The target is a BlaI/MecI/CopY family transcriptional regulator from Angelakisella massiliensis, or possibly one domain of it. The site consists mainly of short strands and neighbouring loops, and the binder is a 112-residue nanobody.

Target sequence: MTIPKKKLSDSELEIMLAVWDAGRPITGSEILQQIRQKRTWALSTLMTVLTRLVEKGYLACDRSTRNNLYSPLVEEEEYKEEESRSFLHRMYGNSLPSLISCLYKSGAIGDKDLEELQDFLDQAQKEE

Starting nanobody: EVQLVESGGGLVQAGGSLRLSCVASGIGAGLDAAAWYRQPPGNERDWVATIAGSRKYYADSVKGRFTVSRDNAKNTLYLQMNSLEPEDTATYYCWDLGHQIWGQGTLVTVSS

The predicted pose of the binder on its target:
């Protein structure tokens, strides 16, 4: 399955995170209840965004029952891989060290994060 | 227009197995997202399984016994039913989430 070309907005990503976390097909009401823990959402607004996500190819909607059931067509890991690659390309010319340097200089990450990264690199080199 | 045709139903003894097929035909046919439903005699249609993208979901009553799958090259959805019980007796329907259409159904009868 090819990742849809249209990116997720912040609101769309919030909804997709709820759907990915569900582990089963879920209704719009169930999605609403989960995302309202973070901020105010109108049901009508949610339904409009869900329709958009279906049109973009991120969700499938089963309309055979009284309440629509939503399932993801794109896996969270697939989306994260493509979005991370795209972001690194667009902003940092595919230079991971440039991204890490930017985050460290800004204080967004610190020495503990660099230690964890070093541990990851050590492990990845041993396992390939 | 897309059409769905189920097959593979029949009479089987409890503990037996059946494999149902649902073939999608027509221009634009595809089963990226599809489901199996069943309607026991005299009852409402119940959800059985859904396949969407790489995910497969099952009703609790069939989990571990039924497996949904598809062959995209043949535009065919399958339901492998093992360890069948009399309570599995129903007409089984294929539902295409993308085109929002039903098949005609295939009857499965499980005798004790």
């Amino acid at each position: 399955m090819t990742i849809p070309k249209k990116k997720l907005s912040d609101s769309e990503l919030e909804i997709m995170l709820a759907v990915w976390d569900a582990g089963r097909p879920i209704t719009g009401s169930e999605i609403l209840q989960q995302i309202r823990q973070k901020r105010t959402w109108a049901l009508s607004t949610l339904m409009t965004v869900l329709t958009r996500l279906v049109e973009k190819g991120y969700l499938a909607c089963d309309r055979s029952t009284r309440n629509n059931l939503y399932s993801p067509l794109v896996e969270e890991e697939e989306y994260k891989e493509e979005e991370s690659r795209s972001f690194l390309h667009r902003m940092y010319g595919n230079s991971l060290p440039s991204l890490i340097s930017c985050l460290y200089k800004s204080g967004a990450i610190g020495d503990k994060d660099l230690e964890e990264l070093q541990d990851f690199l050590d492990q990845a080199q041993k396992e390939e | 227009e897309v059409q769905l045709v189920e097959s593979g139903g029949g009479l089987v003894q409890a503990g037996g197995s059946l494999r149902l097929s649902c073939v999608a035909s027509g221009i634009g046919a595809g089963l990226d997202a599809a489901a199996w439903y069943r309607q026991p005699p005299g009852n409402e249609r119940d959800w059985v399984a859904t396949i969407a993208g790489s995910r497969k979901y099952y009703a609790d009553s069939v989990k571990g016994r039924f497996t949904v799958s598809r062959d995209n090259a043949k535009n065919t959805l399958y339901l492998q039913m093992n360890s069948l019980e009399p309570e599995d007796t129903a007409t089984y329907y294929c539902w295409d989430l993308g085109h929002q259409i039903w098949g005609q159904g295939t009857l499965v009868t499980v005798s004790s």

All structures and changes in binding are computed predictions, and none has been checked by experiment. Residues are numbered sequentially along each chain, not by an antibody scheme.

## Round 1: T50W, Y57W

In the binder's CDR2, Thr50 grazes target Ser71, and Tyr57 rests on the target's Gly23–Arg24–Pro25 loop. There is reason to expect that T50W with Y57W makes binding much weaker. The variant cannot be placed reliably, perhaps because two indole rings overfill the space.

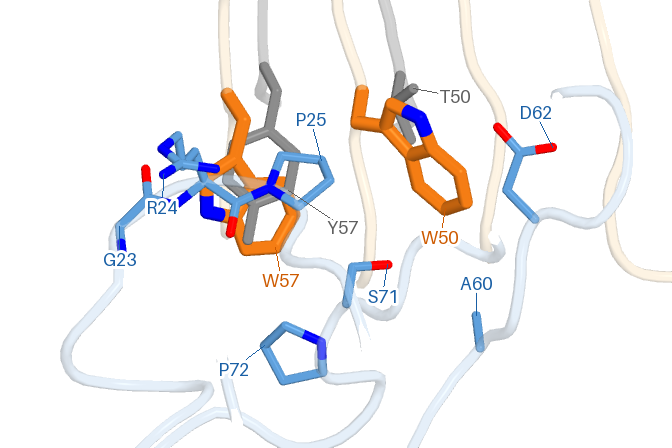
Y57W and T50W near target Gly23, Arg24, Pro25 and Ser71, with old side chains gray, new ones orange and target residues blue. Throughout, dashed lines are the polar contacts of just the one model drawn; some don't hold up in repeat predictions, and the text doesn't count them.

## Round 2: G53N, R55T, Y57N

Binder Gly53 skims target Leu73, and Tyr57 covers the Pro25 loop. Binder Arg55 contacts target Trp20, Pro72 and Glu75, with a hydrogen bond to Trp20's backbone and a salt bridge to Glu75. The variant is predicted to bind far less strongly than the working design, still the starting sequence. No dependable complex emerges; lost aromatic packing may contribute.

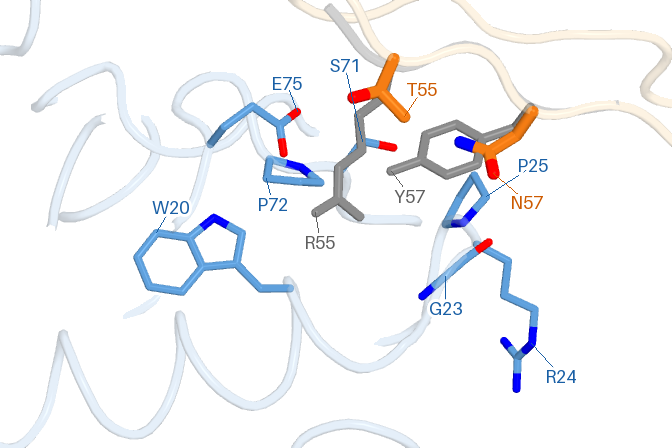
R55T and Y57N overlaid on the earlier pose, near target Trp20, Pro25 and Glu75.

## Round 3: T50S, G53S, S54G

Binder Ser54 hydrogen-bonds to target Glu75, while Thr50 and Gly53 make only glancing contact. Given these edits, the variant is expected to fall far short of the working design. Its placement is uncertain, though moving a glycine could reshape the CDR2 turn.

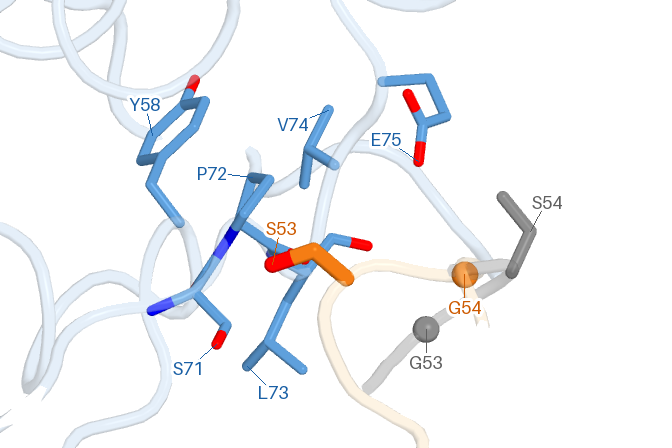
G53S and S54G overlaid on the earlier pose, near target Leu73 and Glu75.

## Round 4: L97N, Q100D

In CDR3, Leu97 lies against target Ala60, Cys61 and Asp62, and Gln100 against target Arg63. There is reason to expect much weaker binding from L97N with Q100D. No contacts can be trusted, but a polar amide may be a poor substitute for leucine against this strand.

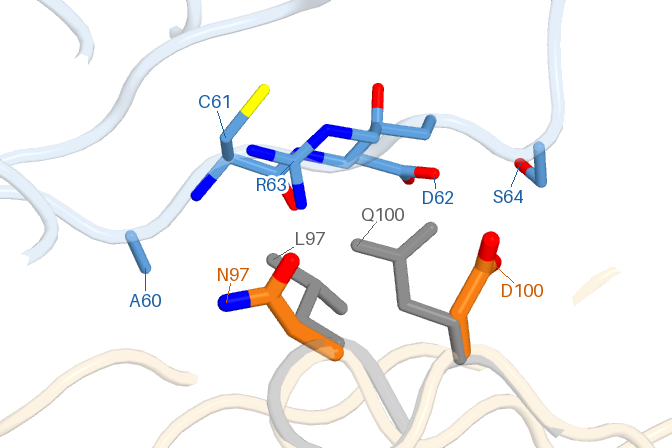
L97N and Q100D overlaid on the earlier pose, beside target Ala60 to Ser64.

## Round 5: Y57F, Q100K

Binder Tyr57 and Gln100 meet the target's Pro25 loop and Arg63, respectively. The variant is predicted to bind far less strongly than the working design. Its binding mode is unresolved. Repulsion between the new lysine and Arg63 is plausible, although neither edit is tested alone.

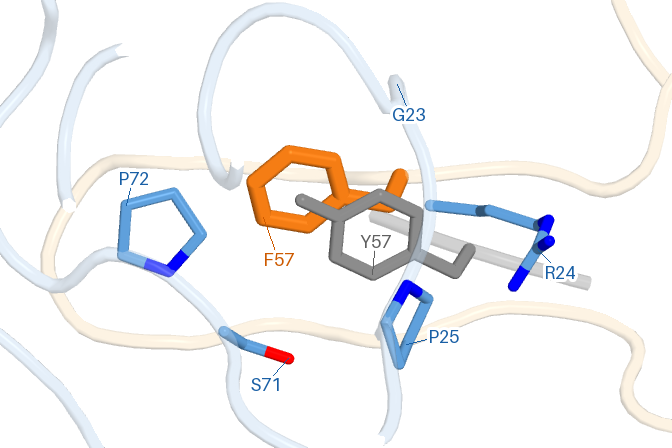
Y57F beside target Gly23, Arg24 and Pro25.

## Round 6: G53V, Y57I, L97Y

These edits replace the binder residues facing target Leu73, the Pro25 loop and the Ala60–Asp62 strand. Given all three, the variant is expected to fall far below the working design. It finds no convincing orientation, possibly because several packing surfaces change shape at once.

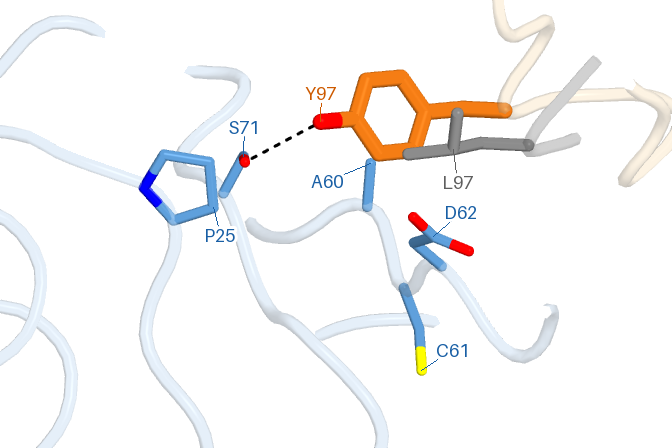
L97Y beside target Ala60, Cys61 and Asp62.

## Round 7: K56L, L97I

Binder Lys56 has no persistent target contact, while Leu97 spans target Ala60 to Asp62. There is reason to expect that K56L with L97I makes binding stronger, and both edits enter the working design. Leu56 also lacks a steady partner, and Ile97 retains only the Asp62 packing, so the contacts do not explain the gain.

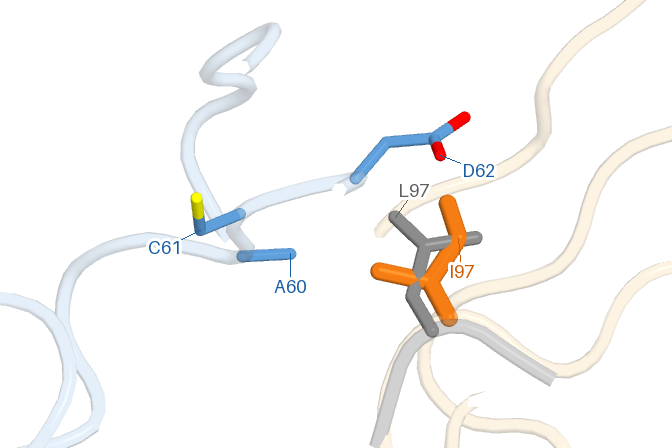
L97I beside target Ala60, Cys61 and Asp62.

## Round 8: Y57F, Q100E

Binder Tyr57 sits on the target's Pro25 loop, and Gln100 leans on target Arg63. The variant is predicted to bind about as strongly as the working design and is not kept. Phe57 holds the loop and reaches target Pro72, suggesting that the hydroxyl is dispensable. Glu100 adds a salt bridge to Arg63, and binder Thr50 meets Pro25, without evident net benefit.

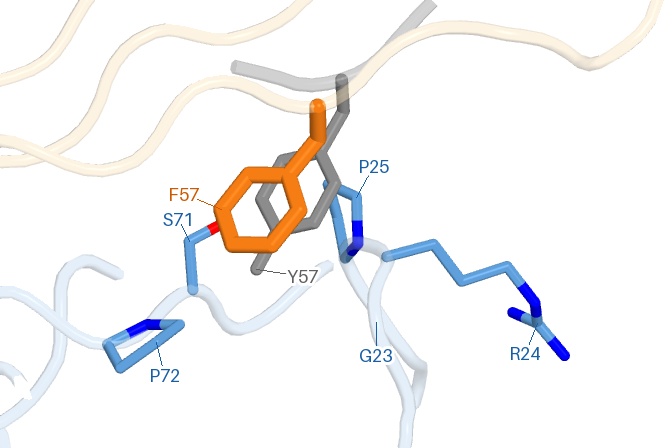
Y57F among target Gly23, Arg24, Pro25 and Pro72.

## Round 9: Y57N, W95Y

Binder Tyr57 covers the Pro25 loop, while Trp95 packs against target Asp62 and Ser64 and hydrogen-bonds to Asp62. Given these edits, the variant is expected to fall short of the working design. Asn57 bonds to the backbone of target Gly23 but packs only against Pro25, which binder Trp47 no longer reaches. Tyr95 keeps the packing but loses the hydrogen bond. Either set of losses could be responsible.

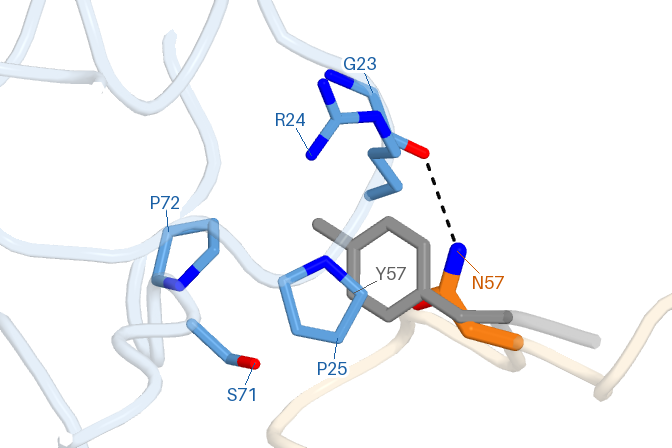
Y57N beside target Gly23, Arg24 and Pro25.

## Round 10: S54K, R55N

Binder Ser54 hydrogen-bonds to target Glu75, while Arg55 forms a salt bridge with it and also contacts target Trp20 and Pro72. There is reason to expect stronger binding from S54K with R55N, and both are carried forward. Lys54 lies along Glu75 and forms a salt bridge with target Glu78, and Asn55 hydrogen-bonds to Pro72's backbone. Binder Thr50 gains packing against target Pro25, and Tyr57 against Pro72. Relocating the positive charge may let CDR2 settle closer while still complementing the acidic patch.

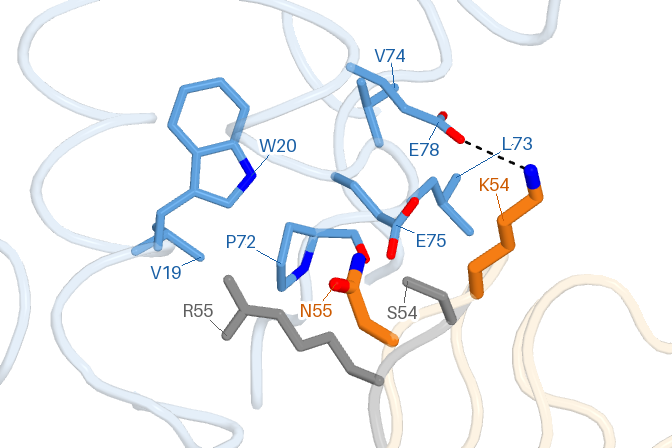
R55N and S54K near target Trp20, Pro72, Glu75 and Glu78.

## Round 11: N55V, Y57N, W95Y

Binder Asn55 bonds to target Pro72's backbone, Tyr57 spans that proline and the Pro25 loop, and Trp95 bonds to target Asp62. The variant is predicted to bind far less strongly than the working design. Val55 and Tyr95 offer packing without those hydrogen bonds. Asn57 bonds to target Arg24's backbone but covers less surface, and binder Thr50 leaves Pro25. The losses probably accumulate.

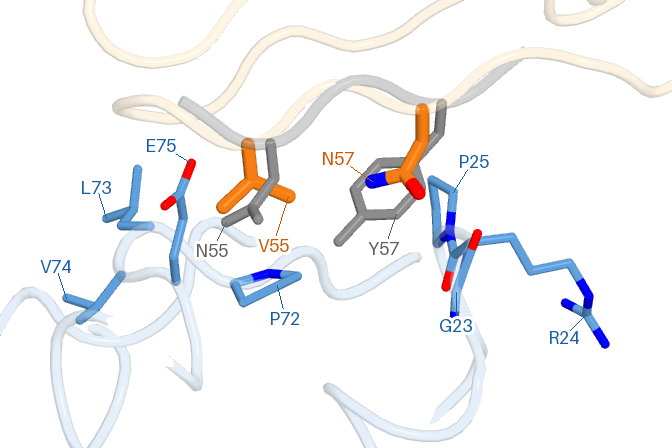
Y57N and N55V near target Arg24, Pro25, Pro72 and Glu75.

## Round 12: A52V, Q100W

Binder Ala52 lightly brushes target Ser71, Pro72 and Leu73, and Gln100 contacts target Arg63. Given these enlargements, the variant is expected to trail the working design by a wide margin. No reliable complex is obtained; crowding at either position is a possible cause.

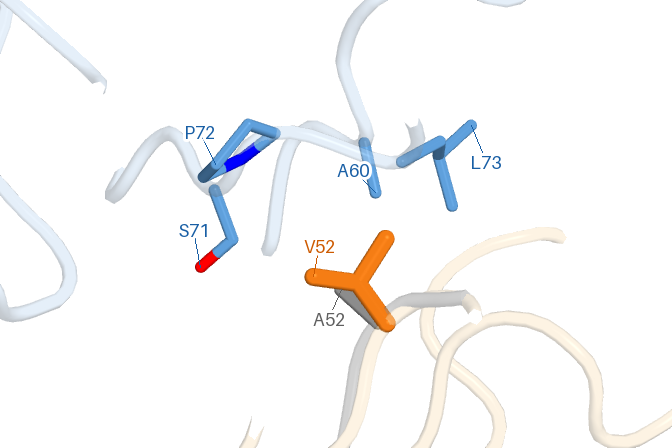
A52V overlaid on the earlier pose, near target Ser71, Pro72 and Leu73.

## Round 13: A35N, G53V

Binder Ala35, in CDR1, just reaches target Asp62, and Gly53 skims target Leu73. There is reason to expect that A35N with G53V makes binding weaker. Yet Asn35 hydrogen-bonds to Asp62, Val53 packs against Leu73, and binder Gln100 bonds to the target backbone at Cys61 and Arg63. These gains do not explain the decline, which might reflect loop strain or the cost of burying a polar group.

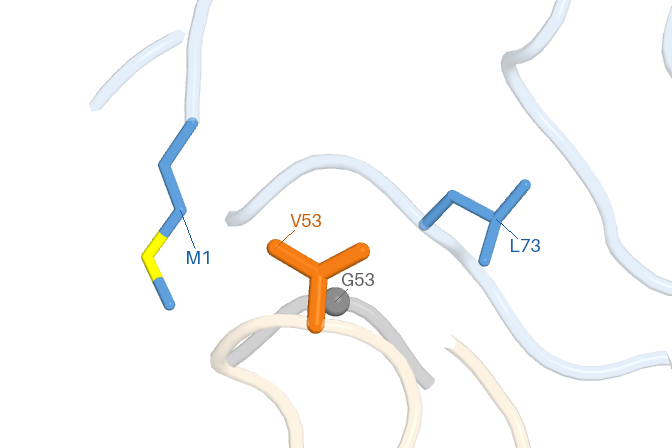
G53V near target Met1 and Leu73.

## Round 14: G53K, Y57R

Binder Gly53 borders target Leu73, and Tyr57 lies across the target's Pro25 loop and Pro72. The variant is predicted to bind much more weakly than the working design. Its position cannot be established. Arg57 might repel target Arg24, and losing the glycine might distort CDR2.

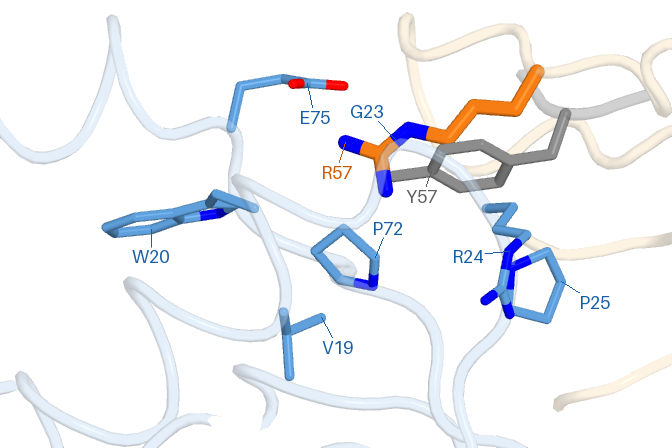
Y57R near target Arg24, Pro25 and Pro72.

## Round 15: G53Y, Q100W

Large aromatics replace binder Gly53, beside target Leu73, and Gln100, against target Arg63. Given both, the variant is expected to fall far short of the working design. The modelled arrangement is unreliable, and excess bulk is one possible explanation.

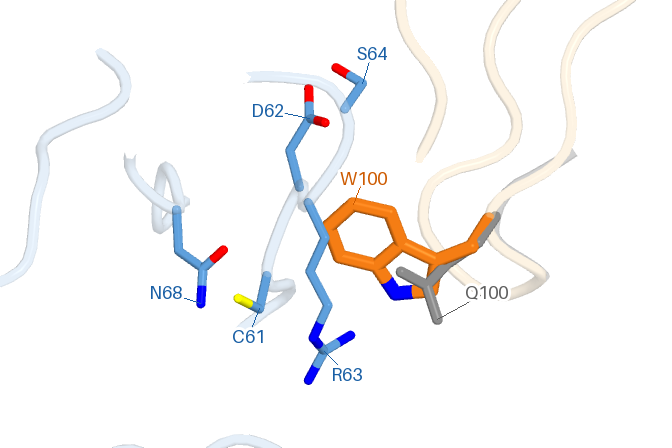
Q100W overlaid on the earlier pose, near target Cys61 to Ser64.

## Round 16: N55F, L56P, I97M

Binder Asn55 bonds to target Pro72's backbone, Leu56 has no regular partner, and Ile97 rests on target Asp62. There is reason to expect that these edits weaken binding. Phe55 trades the hydrogen bond for packing against target Glu75, with which binder Lys54 gains a salt bridge. Met97 still meets Asp62, and Pro56 makes no lasting contact. The lost bond or proline's backbone restriction may outweigh the gains.

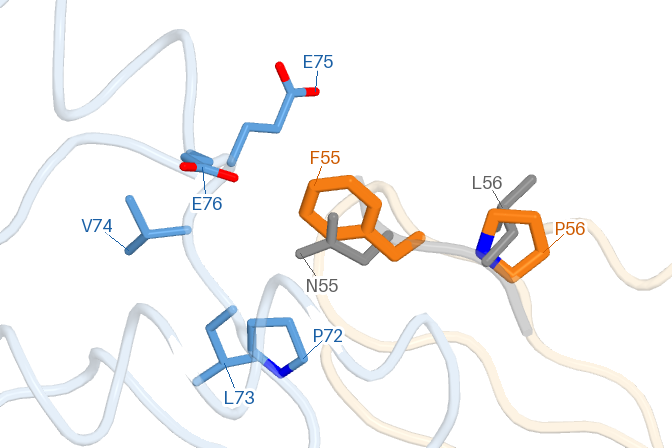
N55F and L56P near target Pro72 to Glu76.

## Round 17: A33F, T50S, Y57F

Binder Ala33 grazes target Ala60 and Leu73, while Thr50 and Tyr57 both contact target Pro25. The variant is predicted to bind far less strongly than the working design. It yields no trustworthy geometry. Because Phe57 is tolerated in round 8, bulk at position 33 or loss of Thr50's methyl group seems the likelier cause.

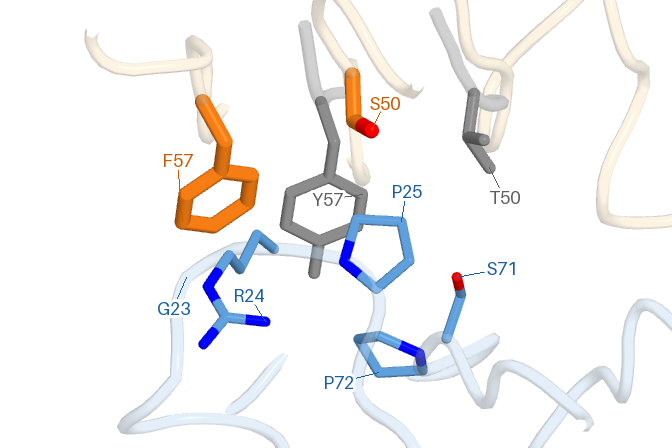
Y57F and T50S near target Pro25, Ser71 and Pro72.

## Round 18: D32N, Y57F, Q100E

Binder Asp32 scarcely reaches target Leu73, Tyr57 covers the target's Pro25 loop and Pro72, and Gln100 leans on target Arg63. Given these edits, the variant is expected to surpass the working design, and all three are kept. Asn32 remains peripheral, Phe57 preserves the packing, and Glu100 adds a salt bridge to Arg63. Y57F with Q100E is roughly neutral in round 8, so the gain may depend on removing Asp32's charge or on the intervening CDR2 edits.

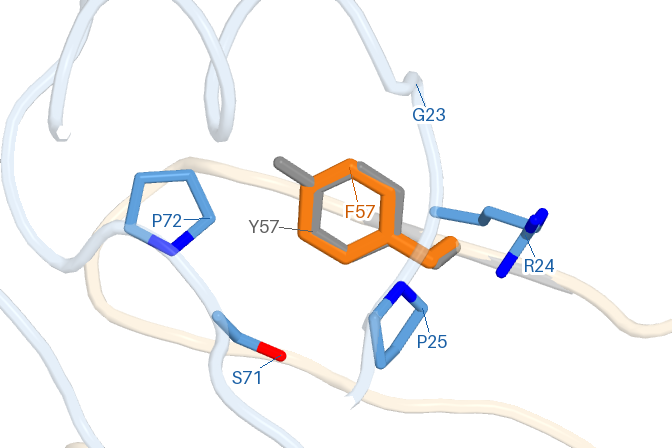
Y57F against target Gly23, Arg24, Pro25 and Pro72.

## The resulting design

The round 18 variant is the best overall, carrying D32N, S54K, R55N, K56L, Y57F, L97I and Q100E. Its interface is modelled with confidence, and it is predicted to bind far more strongly than the starting nanobody.

Final sequence: EVQLVESGGGLVQAGGSLRLSCVASGIGAGLNAAAWYRQPPGNERDWVATIAGKNLFYADSVKGRFTVSRDNAKNTLYLQMNSLEPEDTATYYCWDIGHEIWGQGTLVTVSS

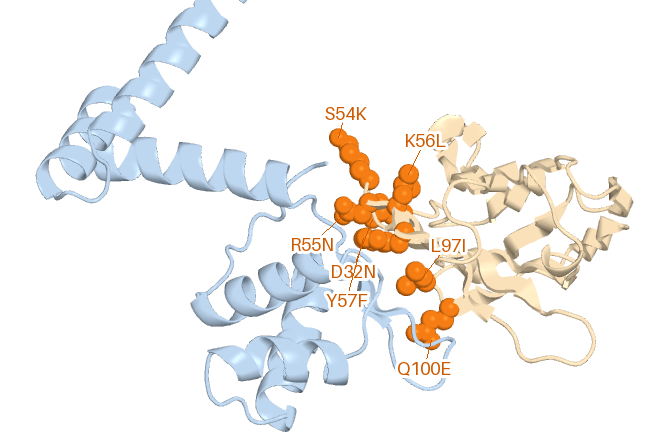
The final complex, with the target pale blue, the binder pale orange and side chains that differ from the start as orange spheres.

## What the target favors

The predictions favor tyrosine or phenylalanine at binder position 57, covering target Gly23 to Pro25 and Pro72, with binder Trp47 and Thr50 also against Pro25. Nearby, they favor binder Ala52 against target Leu73, and the pairing of a positive Lys54, reaching target Glu78, with a short polar Asn55, bonding to the target backbone at Pro72 and Val74.

Around target Asp62 and Ser64, the favored binder keeps hydrogen-bonding aromatics at Tyr37 and Trp95, with hydrophobic packing from Ile97 and Trp102. Binder Glu100 complements target Arg63, although its individual benefit is unproven.

The predictions disfavor variants that replace binder Gly53, enlarge Ala33 or Ala52, alter Thr50 or Trp95, put tryptophan or a non-aromatic residue at 57, or put lysine or tryptophan at 100. These edits are all tested in combination, so they mark risks rather than isolated causes.